# Substitutions in a minibinder against Cmr5

The target was the CRISPR type III-B/RAMP module-associated protein Cmr5, from Cyanophyceae.

Target sequence: MSLDLGDPRAITQPVYEALNGLRSAYNVARDKGQIKAEDYQKRLREQKSQTQELYTFLATWGLMRLRAEEMSRNDWEKPPAEIPLFQRAKKNQEGKREAISCFFECLEKVAKVNNLASEKGIETLNQLKSEDYIGLTGIALAVAKEFSFWADAIYPDIKGGESE

Starting binder, 78 residues: SEEELERLTKELKDIKAEAKTSDDVEGLLKRALKVYKKAFKVAKKSADQEQKAPPLLKLLADIVFEAEETEEALAAAS

In silico complex, binder last:
Amino acid sequence: MSLDLGDPRAITQPVYEALNGLRSAYNVARDKGQIKAEDYQKRLREQKSQTQELYTFLATWGLMRLRAEEMSRNDWEKPPAEIPLFQRAKKNQEGKREAISCFFECLEKVAKVNNLASEKGIETLNQLKSEDYIGLTGIALAVAKEFSFWADAIYPDIKGGESE
Amino acid sequence: SEEELERLTKELKDIKAEAKTSDDVEGLLKRALKVYKKAFKVAKKSADQEQKAPPLLKLLADIVFEAEETEEALAAAS
Repeated sequence: MSLDLGDPRAITQPVYEALNGLRSAYNVARDKGQIKAEDYQKRLREQKSQTQELYTFLATWGLMRLRAEEMSRNDWEKPPAEIPLFQRAKKNQEGKREAISCFFECLEKVAKVNNLASEKGIETLNQLKSEDYIGLTGIALAVAKEFSFWADAIYPDIKGGESE
Repeated sequence: SEEELERLTKELKDIKAEAKTSDDVEGLLKRALKVYKKAFKVAKKSADQEQKAPPLLKLLADIVFEAEETEEALAAAS
């Protein structure tokens, strides 16, 4: 059903905080020498690229496919939260996974859908009534538009995913 | 240069003031983002990037929040 989006800051604030927080964590790791410069740049490029693509991806493929994309990007032998930020697998585009994770965390907060951002997110989506799934998709598109704006603001120095 | 950064920062502050009364939030935010990205490039060339960049992002965030607050107020008045 319908969710209250009357305050535009209800979407803007969590999106800004999530992306700014993610980049800040990488900046700290860089400053402490905990991540190589090339890995730092690669992760941020992946984050920016994925964040800028969220709207188009959702409009084309839908929420279920996007949730599955996060699961496919890194080995789920361990929950991502148990692996330190700078030690996660390099070859599965971890930065893109991190961007999708931020997106679902924000969507969960905005739409108030429990267990959407967790490892049970696929189950959560499967159990939604069609009308709730459609409503959630509409909210997700609005959140994705906010992600696109903040990607440009948070990653202005990172090449990749630029509008041409 | 420090002079160009000051000019661009002032431009962002002027956009923030404009946000209090603007009925074109989308256009205003596109302008703000453009000026911010230019200011960020100038700040990045400075040896003090880490000191100068966060205030620019904060100012952009302030502009966004102000513009959205104005948009909400205008909608409520109609």

Every structure and binding outcome here was computed, and none was measured.

## 1. F65Y

Grafting F65Y onto the starting design, the current lead, left its predicted grip on the target about the same. In binder helix 3, F65 had rested against target R9, T12 and Q13. Tyrosine stayed against R9 and hydrogen-bonded to it, but let go of T12 and Q13. The new bond may have merely offset the lost packing, and F65 was retained.

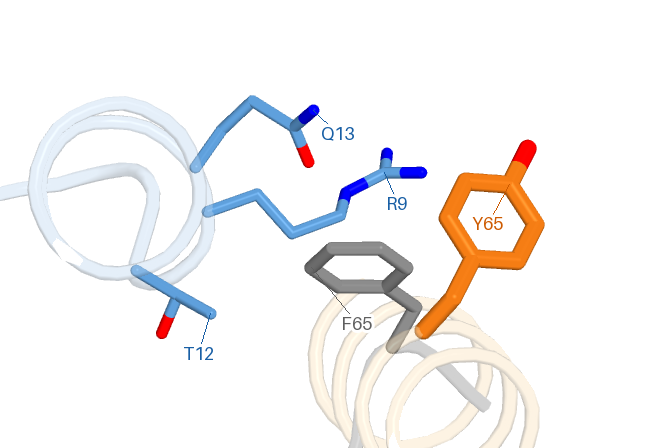
F65Y is shown with target R9, T12 and Q13, with the old side chain gray, the new one orange and target residues blue. Here and below, any dashes link polar atoms that lie close in one sampled model; the text counts only contacts that most of the models share.

## 2. K37E

Taken alone, K37E was predicted to bind far less tightly than the current lead. K37, in binder helix 2, had only grazed target D152, yet with glutamate there the complex could not be modelled reliably. A negative charge beside that aspartate plausibly caused repulsion, so even a marginal contact can constrain charge. K37 stayed.

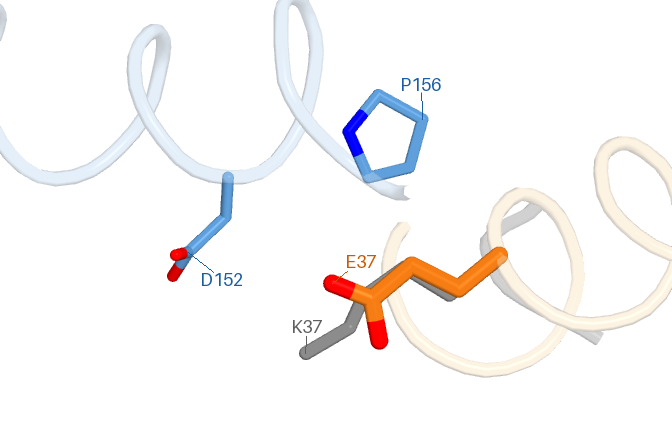
K37E is shown with target D152 and P156.

## 3. P55A

The P55A variant was expected to bind more tightly than the current lead, and replaced it. Neither proline nor alanine at this position in binder helix 3 made a lasting contact with the target, so contacts did not explain the gain. Proline lacks the backbone NH used in helical hydrogen bonding, and alanine may have steadied the helix.

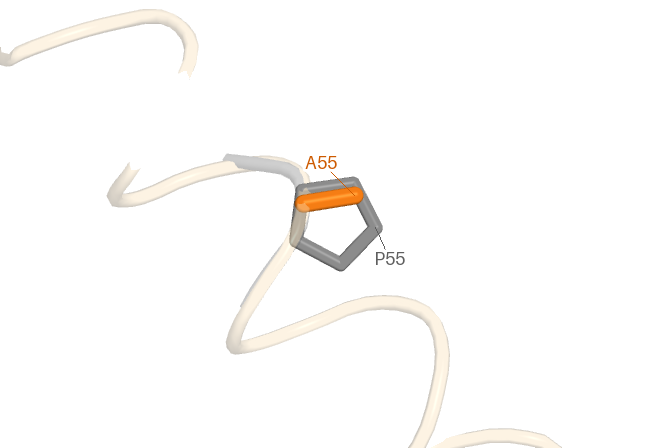
P55A is shown, with no target residue near enough to draw.

## 4. L29K

For binding to the target, L29K was computed to be favorable, and it was carried forward. In binder helix 2, L29 had just brushed target F149. Lysine lay against that ring and formed a salt bridge with target E146. Its hydrocarbon stem and charged tip seemed well suited to an aromatic surface bordered by an acid. Elsewhere, binder F65 gained contact with target Y16, while binder E68 lost its hydrogen bond to target T12.

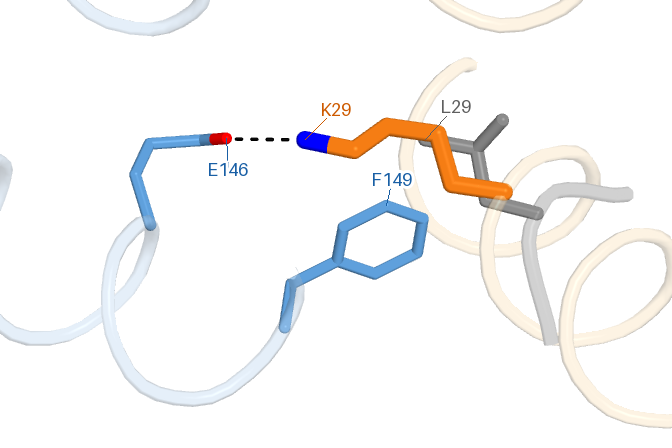
L29K is shown with target E146 and F149.

## 5. V64E

The predicted affinity with V64E trailed that of the current lead by a wide margin. V64, in binder helix 3, had nestled against target F149 and W150, whereas the glutamate variant found no dependable binding arrangement. Burying a carboxylate against these rings would cost it its water with little in return, the likely reason to prefer valine, which was kept.

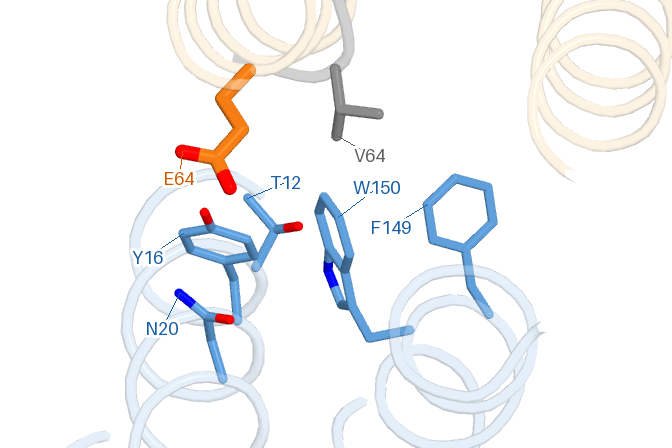
V64E, overlaid on the earlier design's pose, is shown with target T12, Y16, N20, F149 and W150.

## 6. K29L, L33I, K37I and A55P

By the model's reckoning, the variant combining K29L, L33I, K37I and A55P was a far weaker binder than the current lead, and it was dropped. Its placement on the target was too uncertain to assign contacts. It reversed both earlier gains, removing the lysine paired with target E146 and restoring the proline. It also altered binder L33, which had touched target F149, D152 and A153, and took the positive charge from beside D152. No single substitution could be blamed.

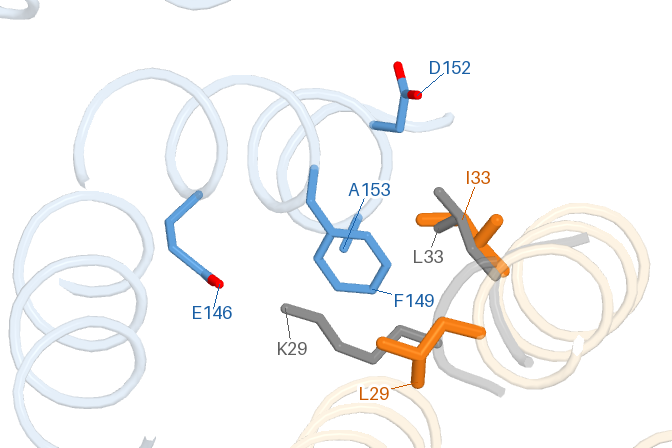
L33I and K29L are shown with target E146, F149, D152 and A153.

## 7. L33I

Grafting only L33I onto the current lead left its modelled grip essentially unchanged. In binder helix 2, isoleucine met target F149, D152 and A153 just as leucine had. The site apparently accepted either branching of a hydrophobic side chain this size, so L33I alone could not account for the previous result. L33 remained.

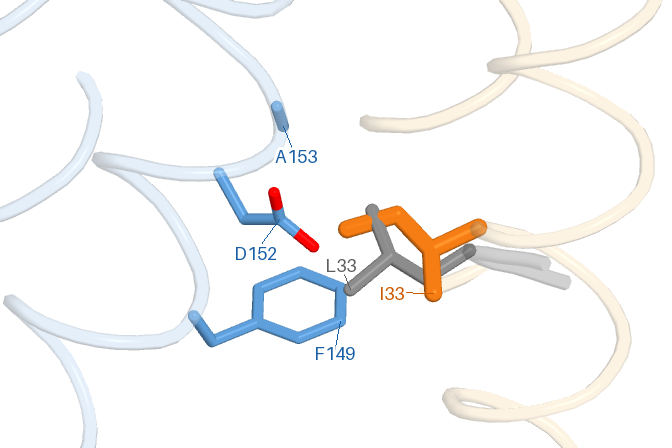
L33I is shown with target F149, D152 and A153.

## 8. K29T

On its own, K29T was predicted to bind much less tightly than the current lead, and was discarded. No trustworthy complex emerged. Threonine is short and uncharged, so it probably could neither pair with target E146 nor cover target F149 as lysine had. Since uncharged leucine had been tolerated here, the lost salt bridge was unlikely to be the whole explanation.

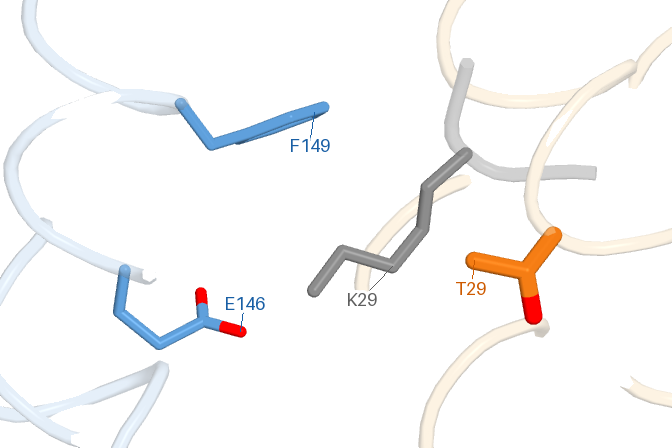
K29T, overlaid on the earlier design's pose, is shown with target E146 and F149.

## 9. K29Q, L57M, L60R and F65L

The variant carrying K29Q, L57M, L60R and F65L was expected to bind far less tightly than the current lead, and was not kept. Its binding geometry was unresolved. Glutamine removed the charge facing target E146. In binder helix 3, L57 had lain against target Y16, A153 and I154, L60 had skimmed target F149 and A153, and F65 had met target T12, Q13 and Y16. Losing the salt bridge or bringing a bulky, charged arginine to a nonpolar surface could have hurt, but the effects were not separable.

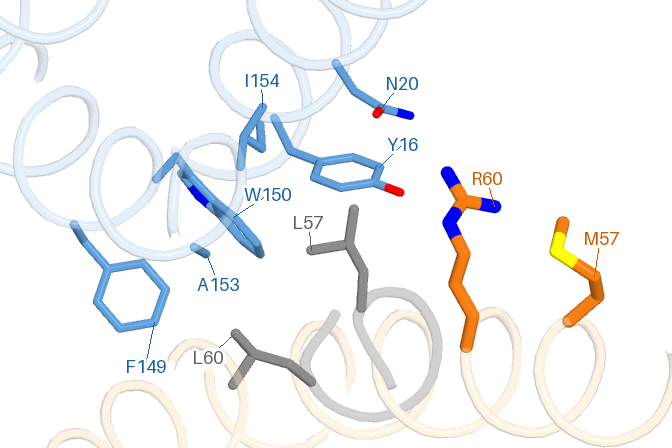
L57M and L60R, overlaid on the earlier design's pose, are shown with target Y16, N20, F149, W150, A153 and I154.

## 10. Y36F, K37S, A61M and V64L

Together, Y36F, K37S, A61M and V64L were computed to be strongly unfavorable for binding, and the current lead stood. This variant also could not be placed with confidence. Phenylalanine lacked the hydroxyl through which binder Y36 had bonded to the backbone of target A153, and serine removed the charge near target D152. Binder A61 had faced target Y16 and W150, and binder V64 had faced F149 and W150. Enlarging both may have crowded those rings, though none of these changes was isolated.

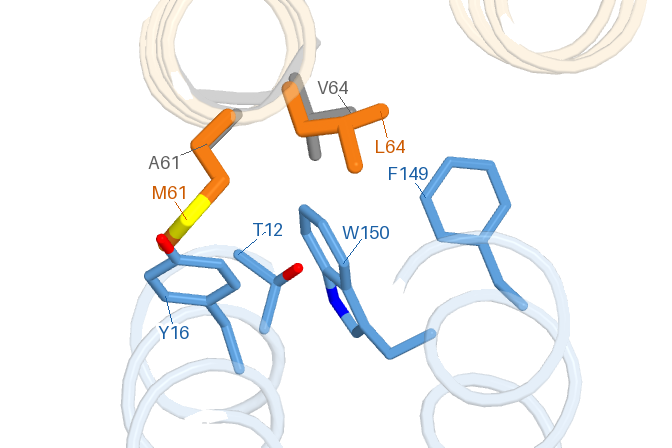
V64L and A61M, overlaid on the earlier design's pose, are shown with target T12, Y16, F149 and W150.

## 11. K44E, A61V, F65L and E72A

The predicted affinity conferred by K44E, A61V, F65L and E72A exceeded that of the current lead, and all four were carried forward. In binder helix 2, K44 had made no persistent contact, and E44 only grazed target D157. V61 kept alanine's contacts with target Y16 and W150, perhaps filling the space better. L65 sat against target R9, giving up phenylalanine's contacts with target T12, Q13 and Y16.

E72A, in binder helix 3, removed a possible repulsion with target D7 but also a salt bridge to R9, leaving a faint contact with target P8. Binder E68 regained its hydrogen bond to T12, and binder L57 lost touch with target I154. The gain could be credited only to the set.

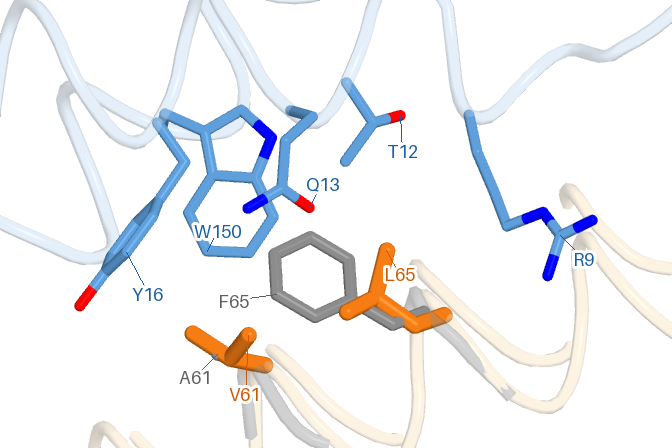
F65L and A61V are shown with target R9, T12, Q13, Y16 and W150.

## 12. Y36E

In the model's estimate, the Y36E variant was a weaker binder than the current lead, which kept its tyrosine. In binder helix 2, Y36 had hydrogen-bonded to the backbone of target A153 and lain against A153 and P156. Glutamate held no steady contact, presumably because it had neither the ring nor a donor for a backbone carbonyl. Binder L60 gained contact with target W150, while binder E69 no longer rested against target R9.

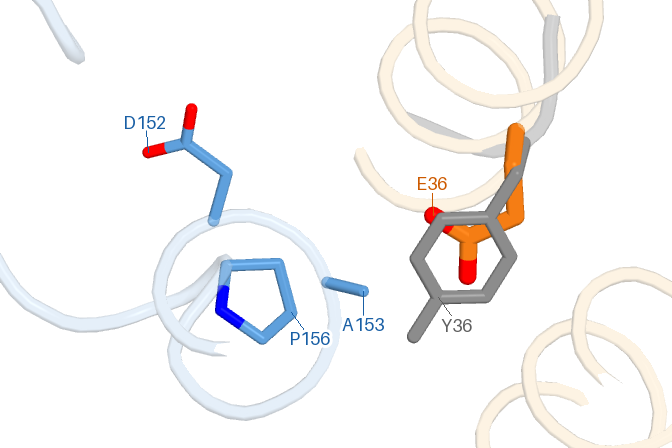
Y36E is shown with target D152, A153 and P156.

## 13. L65K

Grafting L65K onto the current lead greatly loosened its predicted grip, and it was rejected. Binder L65 had leaned on target R9, but the lysine variant gave no credible complex. Phenylalanine, tyrosine and leucine, all uncharged, had each been accommodated here, which suggested that lysine was repelled by the arginine.

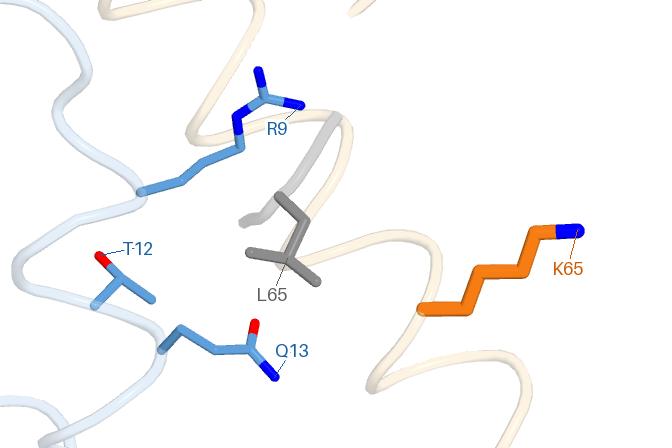
L65K, overlaid on the earlier design's pose, is shown with target R9, T12 and Q13.

## 14. K29W

Taken alone, K29W was predicted to bind far less tightly than the current lead, so K29 stayed. Tryptophan touched target F149 and W150 but gave up the salt bridge to target E146. Binder K37 gained a salt bridge with target D152, while binder E50 came near the like-charged target D31. Binder L33, E68 and E69 lost their packing against target F149, T12 and R9, respectively. The large ring may have shifted the interface at its neighbors' expense.

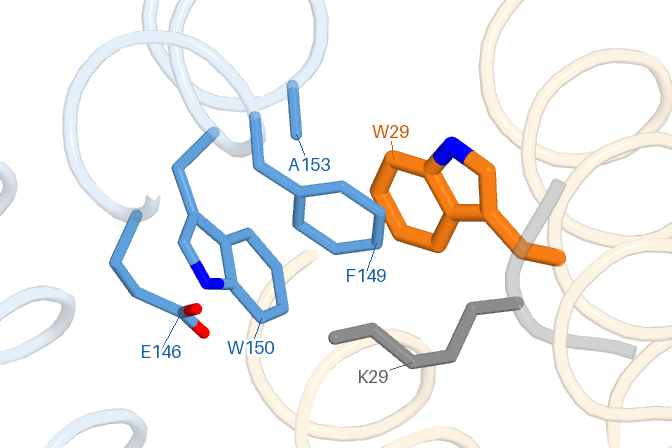
K29W is shown with target E146, F149, W150 and A153.

## 15. K29L, V61M, V64L and A76E

The variant with K29L, V61M, V64L and A76E was expected to bind much less tightly than the current lead, and was set aside. Binder L29 lost the bridge to target E146 and scarcely reached target F149. M61 and L64 kept their aromatic partners and extended to target T12, while position 76 in binder helix 3 stayed clear of the target.

Binder L60 gained contact with target F149 and A153, and binder L65 with T12, but binder E68 and E69 lost their packing against T12 and R9. Added hydrophobic contact did not rescue the variant. Crowding or the missing salt bridge may have been responsible.

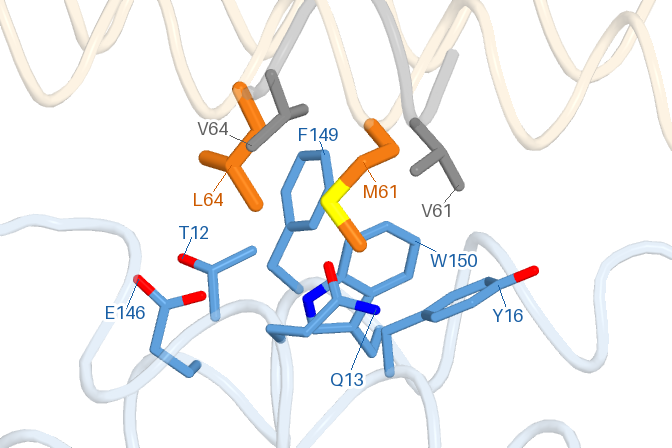
V64L and V61M are shown with target T12, Q13, Y16, E146, F149 and W150.

## The resulting design

The best design was variant 11, carrying L29K, K44E, P55A, A61V, F65L and E72A. Its interface was modelled with confidence, and it was predicted to bind far better than the start.

Final sequence: SEEELERLTKELKDIKAEAKTSDDVEGLKKRALKVYKKAFKVAEKSADQEQKAPALLKLLVDIVLEAEETEAALAAAS

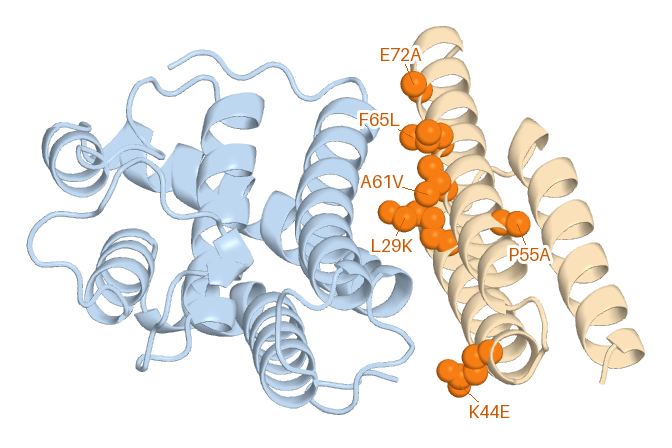
The final complex is shown with the target pale blue, the binder pale orange and side chains that differ from the start as orange spheres.

## What the predictions favor against Cmr5

The predictions favored a hydrophobic center, with binder L57, V61 and V64 covering target Y16, F149, W150 and A153, and leucine or isoleucine at binder position 33. Binder Y36 supplied a ring and a hydrogen bond to the target backbone at A153, while binder F40 covered target P156 and D157. Alanine was preferred to proline at binder position 55, away from the interface.

Around this center, the models favored lysine at binder position 29, lying across target F149 to reach E146, and an uncharged residue at binder position 65 beside target R9. Binder E68 hydrogen-bonded to target T12 and binder E69 paired with R9, although neither was varied.

The predictions argued against glutamate at binder positions 36, 37 and 64, lysine at 65, and threonine or tryptophan at 29. Methionine at 61 with leucine at 64 also called for caution, though that pair was only tried alongside other substitutions.